# Fitting a helical minibinder to a GDP-mannose pyrophosphatase

The site on this GDP-mannose pyrophosphatase from Planctomycetota posed a problem of mixed chemistry. Nonpolar side chains from a helix and neighbouring strands lay among charged residues and exposed backbone, so a binder had to cover greasy surface while accommodating polar groups that would otherwise face water.

Target sequence: MDASDEAALSFREVSREVLHRGRKFDFERVTLRDGTREIEREMVRHPGAVCVLPLLETPEGVRVVFVRNERFTVGRRLLELPAGTIEPGEAPLVCAGRELIEETGYEALRLEPMGSFLTTPGMTDERMHAFVATGLRHVGQRLEEDERMTVELLGVEAALERAGGGAIEDGKTVCTLLLAARRGLLGRV

Starting minibinder: SQIEFFKEEQEEVEDSFEKDLKKYKKTKDEEELEKAKKRFEKNAKIILKYFLRYLSEKFLKKFL

Predicted structure:
């Protein structure tokens, strides 16, 4: 389109300030300018995250490996796919393998990417990198101090029913399951 | 493609290491350089492990 339409562009960042450095992310104030207007907005700067769809072969068919994760933000336990924050210098693939083992106790022979998406762009710049994990074997959980979660296995159809029917409330979990279903990945191990 | 995926993963690790090297040129902090080298090697080793497994399985599928 027309590059001369710069005055019609959305707000441009002119400065930012860290209001608080969190354990895993920073709370920031960003000053934006739109021609003559200047506004301040708050955001969370996030290092990025992974979400893993683990497909376990069983005699009864393929099972999805979930965690029942205690979430202080809503005061409830949520059914979620294993997920976690990328550490400094850590590649998303490496993070996916690590988080899968830590949270579920399963190690994957294969981790395949399913792309990425922004989870909460109205509040954070968190980018979620999705993976499907296959060739699973159990090696034992290694939960962090602040993690309270147990493993739950569901058949593929039960998982999809919950994702599409609203019984799963965690957005990254719904998104990843439905992306996998759309791509025909839930039957492959 | 899966090859492009592994290339992108390695580029992320290399980009991170390049930032660490730029900091070292300014600080001359040998301890931080060693930490950065270990992080780079750890990540690269894991990426290579998954890549080699992908290649071997892909090759086997062509014959089976």
């Amino acid at each position: 389109m027309d590059a001369s339409d710069e005055a019609a562009l959305s707000f441009r960042e002119v400065s930012r300030e860290v209001l608080h450095r969190g354990r895993k992310f920073d709370f920031e104030r960003v000053t934006l300018r739109d021609g003559t207007r200047e506004i301040e907005r708050e955001m969370v700067r996030h290092p990025g995250a992974v979400c893993v769809l683990p497909l376990l072969e069983t005699p009864e068919g393929v099972r999805v490996v979930f965690v029942r994760n205690e979430r202080f933000t809503v005061g409830r336990r949520l059914l979620e796919l294993p997920a976690g924050t990328i550490e400094p210098g850590e590649a998303p693939l490496v993070c996916a393998g690590r988080e899968l083992i830590e949270e579920t106790g399963y190690e994957a022979l294969r981790l395949e990417p399913m792309g990425s998406f922004l989870t909460t762009p109205g509040m954070t710049d968190e980018r979620m990198h999705a993976f499907v994990a296959t060739g699973l074997r159990h090696v034992g959980q290694r939960l962090e101090e602040d993690e309270r979660m147990t493993v739950e296995l569901l058949g593929v159809e039960a998982a999809l029913e919950r994702a599409g029917g609203g019984a799963i409330e965690d957005g990254k979990t719904v998104c990843t399951l439905l992306l996998a279903a759309r791509r025909g990945l839930l039957g492959r191990v | 493609s899966q090859i492009e995926f592994f290339k992108e993963e390695q580029e992320e690790v290399e980009d991170s290491f390049e930032k660490d090297l730029k900091k070292y040129k300014k600080t001359k902090d040998e301890e931080e350089l060693e930490k950065a080298k270990k992080r780079f090697e750890k990540n690269a080793k894991i990426i290579l492990k998954y890549f080699l497994r992908y290649l071997s399985e892909k090759f086997l599928k062509k014959f089976l």

All structures and binding outcomes here were a model's in silico predictions, not measurements. Residues numbered up to 64 belong to the binder, and all higher numbers to the target.

At the start, the binder's first helix laid Phe5, Phe6 and Glu9 against target Leu93, with Phe5 also reaching Pro113 and Phe131. On the second helix, Asn43 hydrogen-bonded to the loop backbone at Gly89 and Ala91, and Ile46 met Val94. Tyr50 lay between Leu93 and the strand from Leu109 to Leu111, Arg53 bonded to the Leu109 backbone, and Glu57 formed a salt bridge with Arg110.

## The target helix and the loop before it

The first variant carried glutamine in place of Glu9 and isoleucine in place of Glu12, and it ranked higher than the start. Gln9 kept the hydrogen bond to the Leu93 backbone while its packing shifted from Pro92 to Ala91. Ile12 covered Pro92, where Glu12 had made no lasting contact. Ile47 also reached Val94, although the backbone bonds to Gly89 and Leu109 were lost.

Shedding charge beside a nonpolar patch may have helped, but the two replacements were not separated. Both were carried forward in the running best.

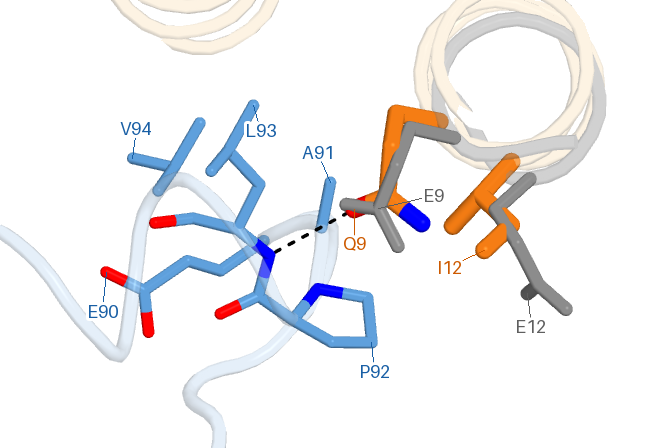
Glutamine in place of Glu9 and isoleucine in place of Glu12, with old side chains gray, new ones orange and target residues Glu90 to Val94 blue. Only one of the repeated predictions is pictured each time, with dashes for its possible hydrogen bonds; the text follows the consensus of the predictions, so the two can differ.

With aspartate in place of Val13, tyrosine in place of Ser16, histidine in place of Asn43 and tryptophan in place of Glu57, predicted binding was essentially unchanged. Tyr16 rested on Pro88 and Gly89, and His43 on Glu90 and Val94. The added loop coverage may have been offset by losing the Ala91 hydrogen bond, the Arg110 salt bridge and Ile12's contact with Pro92. None of these replacements was kept.

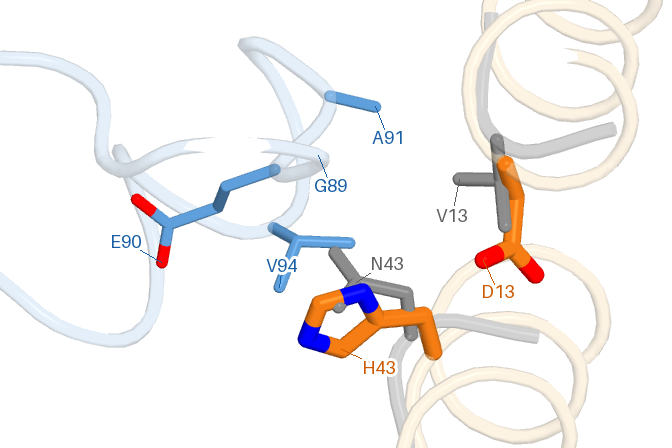
Histidine in place of Asn43 and aspartate in place of Val13, beside target Gly89, Glu90, Ala91 and Val94.

Phenylalanine in place of Gln9, together with valine in place of Ile46, gave a predicted loss. Val46 still met Val94. Phe9 spread across Pro92, Leu93, Pro113 and Phe131 but could not hydrogen-bond to the Leu93 backbone, and Phe5 lost Leu93 and Phe131. The new ring seemed to compete for surface that was already covered.

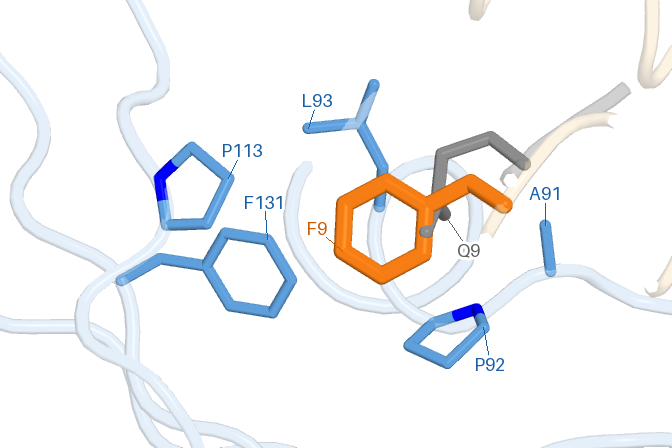
Phenylalanine in place of Gln9, with target Pro92, Leu93, Pro113 and Phe131.

A variant with glutamate in place of Arg39 and phenylalanine in place of Asn43 ranked about level with the running best. Position 39 only grazed Pro88 with either charge. Phe43 lay over Gly89, Glu90 and Val94, perhaps making up in covered surface for the missing Ala91 bond. Ile12 left Pro92, and Tyr50 lost its hydrogen bond to the Ala108 backbone.

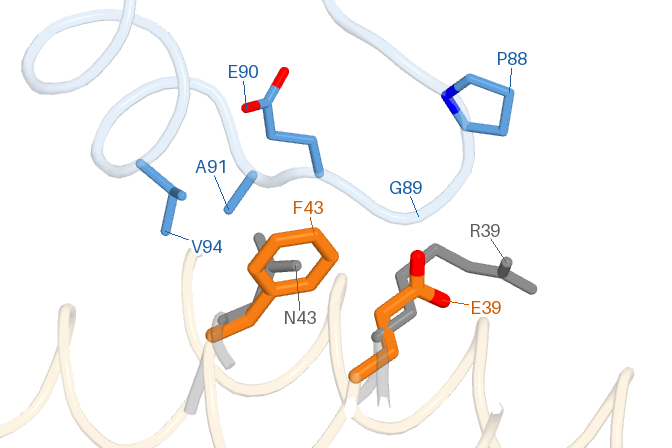
Phenylalanine in place of Asn43 and glutamate in place of Arg39, near target Pro88 to Ala91 and Val94.

## Around target Leu93 and the strands

Lysine in place of Glu18 and phenylalanine in place of Tyr50 had a neutral predicted effect. Position 18 stayed out of the interface. Phe50 retained the ring contacts with Leu93, Leu109, Arg110 and Leu111 but lacked the hydroxyl that had bonded to Ala108, suggesting that the ring mattered more than that bond.

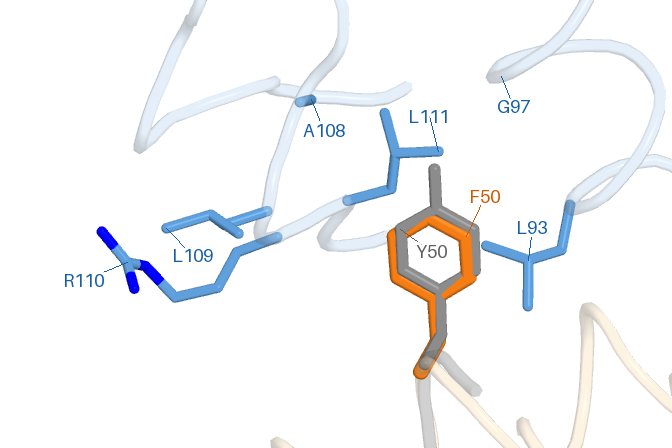
Phenylalanine in place of Tyr50, with target Leu93, Gly97 and Ala108 to Leu111.

With alanine in place of Phe5 and glutamate in place of Ile12, predicted binding was reduced. Ala5 reached Pro113 but neither Leu93 nor Phe131. Glu12 still met Pro92, now bringing a charge near its nonpolar ring, while Ile47 lost Val94 and Tyr50 lost Leu109. Poorer hydrophobic coverage was a plausible cause, and either replacement could have contributed.

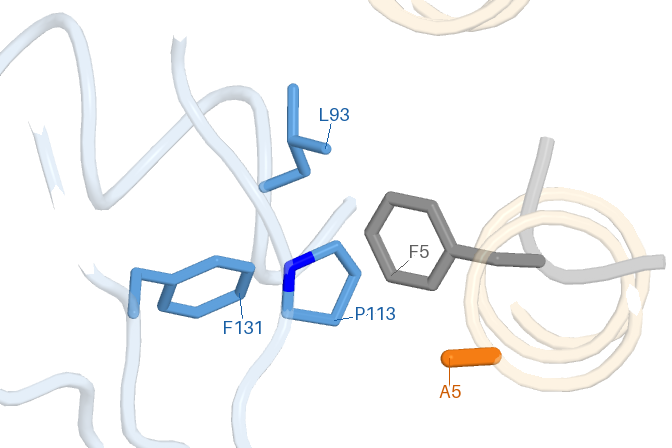
Alanine in place of Phe5, facing target Leu93, Pro113 and Phe131.

Valine in place of Gln9, leucine in place of Asn43, tyrosine in place of Lys49 and aspartate in place of Glu57 produced a large predicted loss. The binder could not be placed reliably, so its new contacts were unknown. The side chains that had bonded to the Leu93 and Ala91 backbone were gone, as was the lysine that had paired with Glu107. Removing these polar anchors together may have been too costly.

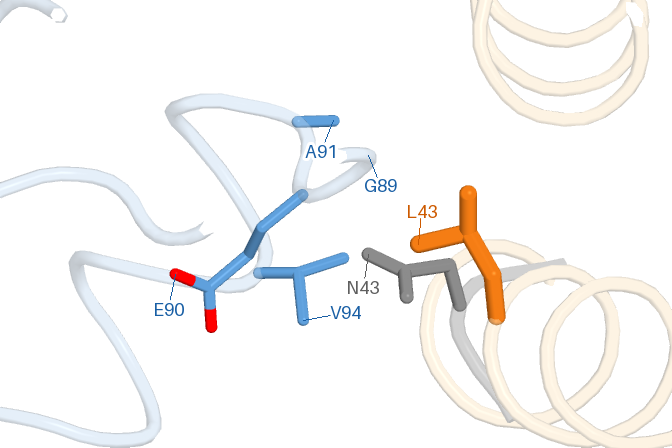
Leucine in place of Asn43, overlaid on the running best's pose near target Gly89 to Ala91 and Val94.

The next variant had tyrosine in place of Phe5, valine in place of Phe6, alanine in place of Arg39 and threonine in place of Ile47, and it ranked far lower. Its position on the target was also uncertain. Both phenylalanines had covered Leu93 and Ile47 had covered Val94, whereas Arg39 was peripheral. Smaller or more polar side chains probably suited this hydrophobic centre poorly, though no single one could be blamed.

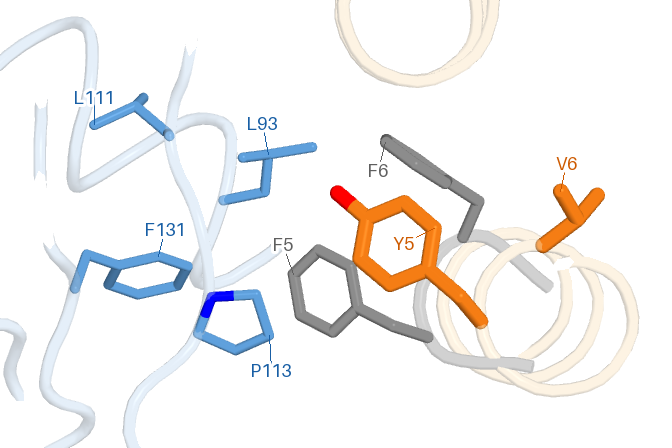
Tyrosine in place of Phe5 and valine in place of Phe6, overlaid on the running best's pose with target Leu93, Leu111, Pro113 and Phe131.

## The binder's amino terminus and the target loop

For glutamate in place of Gln2 and isoleucine in place of Asn43, the predicted effect was negative. Gln2 had only brushed Glu112 and Pro113, and Glu2 now brought a like charge close to Glu112. Ile43 kept Val94 without bonding to Ala91, and Tyr50 lost its Ala108 bond. Both bonds had been lost before without a net penalty, which made repulsion a reasonable but unproven explanation.

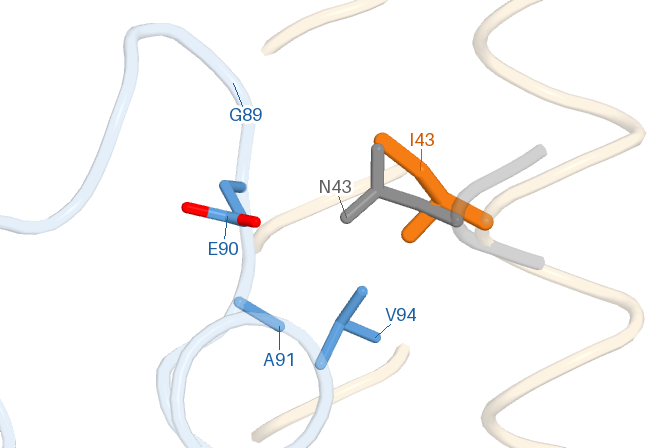
Isoleucine in place of Asn43, beside target Gly89 to Ala91 and Val94.

Glutamate in place of Gln2, this time with methionine in place of Phe5, also ranked lower. Here Glu2 made no persistent contact. Met5 lay on Pro113 and Met114, away from Leu93 and Phe131, and both the Arg110 salt bridge and Ile47's contact with Val94 disappeared. As with alanine, position 5 no longer spanned the patch that its ring had covered, although a cost from Glu2 could not be excluded.

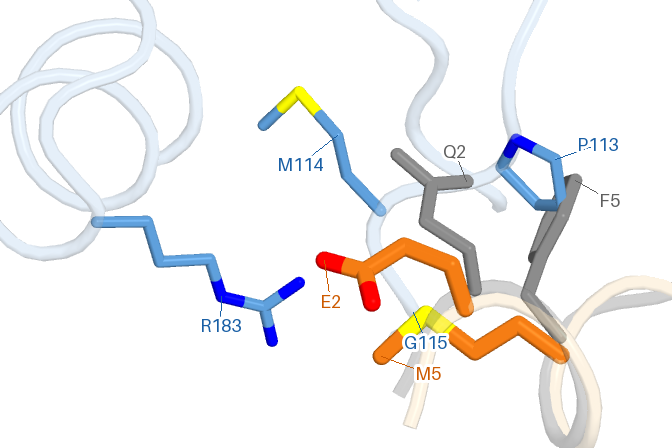
Methionine in place of Phe5 and glutamate in place of Gln2, with the earlier binder overlaid on the new pose near target Pro113, Met114, Gly115 and Arg183.

Alanine in place of Val13, glutamate in place of Lys22, isoleucine in place of Glu41 and glutamine in place of Asn43 left predicted binding about the same. The first three new residues made no sustained contact with the target. The longer amide of Gln43 bonded to the backbone of both Gly89 and Ala91 and lay against Glu90 and Val94, while Ser16 reached Gly89. The contacts did not explain why these additions brought no gain.

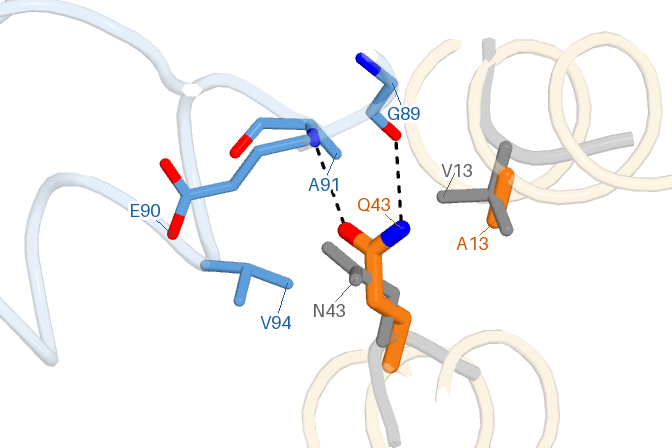
Glutamine in place of Asn43 and alanine in place of Val13, with target Gly89 to Ala91 and Val94.

A variant combining isoleucine in place of Val13, alanine in place of Glu14, glutamine in place of Asn43 and asparagine in place of Arg53 likewise ranked about level. Ile13 remained marginal and Ala14 was off the interface. Gln43 again bonded to Gly89 and Ala91, and Asn53 bonded to the backbone of Leu109, a residue that Arg53 had only skimmed. Ile47 gained Leu93, and Tyr50 lost its Ala108 bond. Exposed hydrogen bonds may have earned little because they replaced bonds to water. The running best still held only the Gln9 and Ile12 replacements.

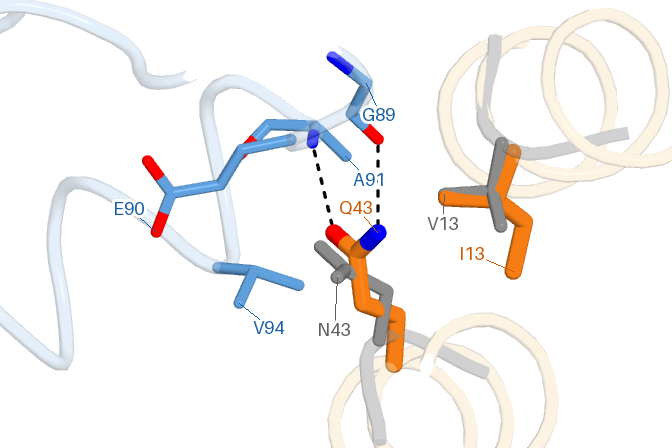
Glutamine in place of Asn43 and isoleucine in place of Val13, with target Gly89 to Ala91 and Val94.

## Across the two binder helices

Asparagine in place of Gln9, methionine in place of Arg39, valine in place of Ile47 and isoleucine in place of Glu57 greatly reduced predicted binding. Asn9 preserved glutamine's contacts, and Met39 was clear of the target. Val47 met Leu93 instead of Val94, Ile57 touched Arg110 without a charge to pair with it, and Asn43 lost its Ala91 bond. These losses may have compounded, but they did not fully explain so large a drop.

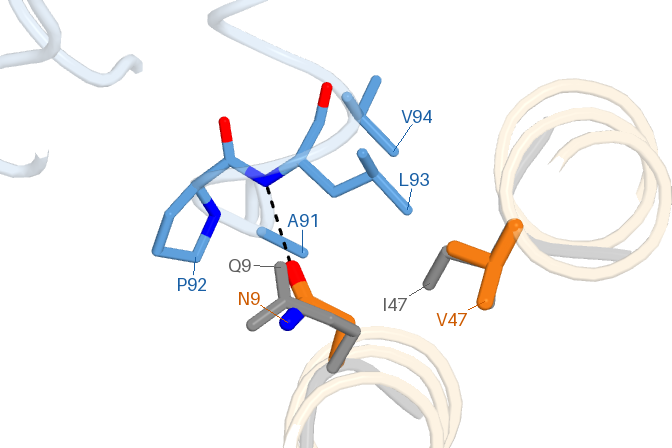
Asparagine in place of Gln9 and valine in place of Ile47, against target Ala91 to Val94.

With alanine in place of Ser16, arginine in place of Lys42, phenylalanine in place of Tyr50 and aspartate in place of Glu57, the ranking hardly moved. Ala16 settled on Gly89, and Arg42 stayed outside the interface. Phe50 again preserved the ring contacts, and the shorter Asp57 still formed the Arg110 salt bridge. Conserving the ring and the charge appeared sufficient here.

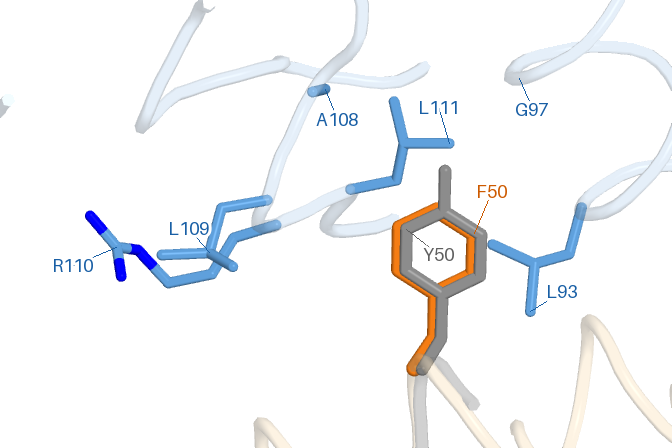
Phenylalanine in place of Tyr50, beside target Leu93, Gly97 and Ala108 to Leu111.

For alanine in place of Ile12, arginine in place of Lys49, serine in place of Tyr50 and threonine in place of Arg53, the predicted effect was strongly negative. No dependable bound arrangement emerged. Serine was presumably too small to span Leu93 and the strand as tyrosine and phenylalanine had, and alanine offered Pro92 less surface. Neither effect could be separated from the replacements at positions 49 and 53, which had faced Glu107 and Leu109.

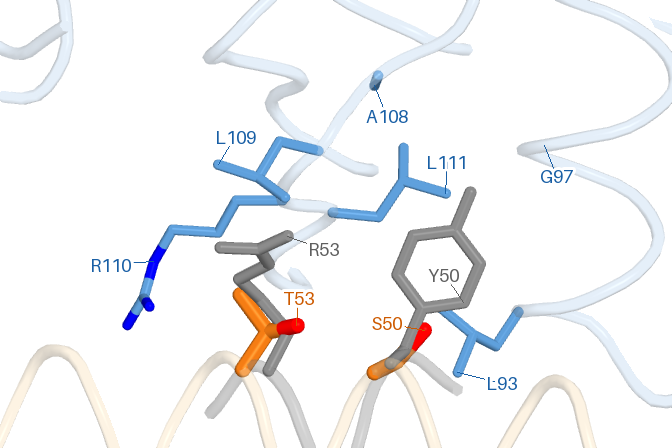
Serine in place of Tyr50 and threonine in place of Arg53, overlaid on the running best's pose with target Leu93 and Ala108 to Leu111.

Methionine in place of Gln2, glutamine in place of Asn43, asparagine in place of Arg53 and tryptophan in place of Tyr54 gave a predicted gain. Uncharged Met2 lay against Glu112 and Pro113, which glutamine had scarcely reached, and Trp54 lightly touched Glu112 where tyrosine had made no regular contact. Gln43 bonded to the Gly89 and Ala91 backbone, and Asn53 to that of Leu109. Ser16 gained Gly89 and Ile47 gained Leu93, while Tyr50 lost its Ala108 bond.

Gln43 and Asn53 had already appeared together in a neutral variant, which pointed towards Met2, Trp54 or the combination without isolating a cause. All four replacements were kept.

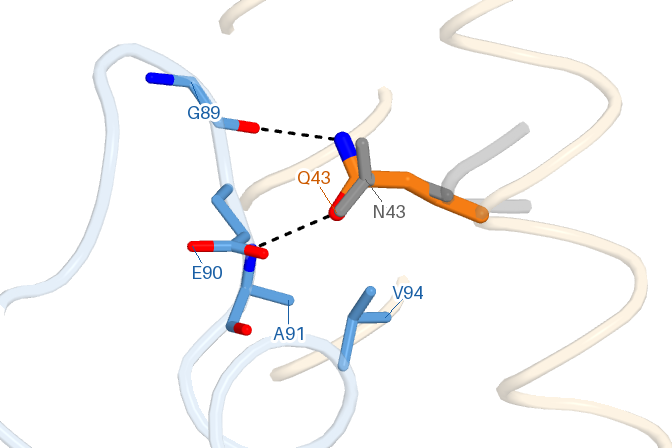
Glutamine in place of Asn43, beside target Gly89, Glu90, Ala91 and Val94.

## The whole interface

This variant was the best overall, ranking far higher than the start with a confidently predicted interface. It differed from the starting design by Met2, Gln9, Ile12, Gln43, Asn53 and Trp54.

Final sequence: SMIEFFKEQQEIVEDSFEKDLKKYKKTKDEEELEKAKKRFEKQAKIILKYFLNWLSEKFLKKFL

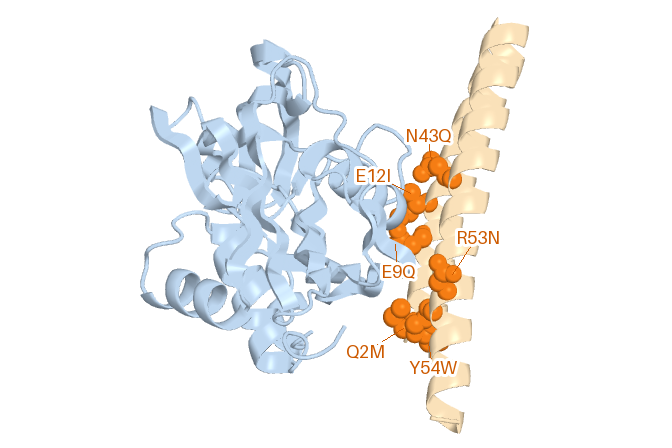
The final complex, with the target pale blue, the binder pale orange and side chains that differ from the start shown as orange spheres.

The predictions favored a hydrophobic centre over target Leu93 and Val94, built from phenylalanines at binder positions 5 and 6, isoleucines at 46 and 47, and an aromatic ring at 50, with or without its hydroxyl. The higher-ranking designs extended this cover with nonpolar side chains at 12, over Pro92, and at 2, over Pro113.

Around that centre, they favored a neutral hydrogen-bonding side chain at 9 for the Leu93 backbone. Amides at 43 and 53 suited the exposed loop and strand backbone, although their separate benefit was not established and position 43 also tolerated rings. The best design retained a positive charge at 49 for Glu107 and a negative one at 57 for Arg110.

The features to avoid, all inferred from variants with several replacements, were an acid at position 2, loss of the ring at 5 or 50, a nonpolar side chain at 9, and weakening several central contacts or polar anchors at once.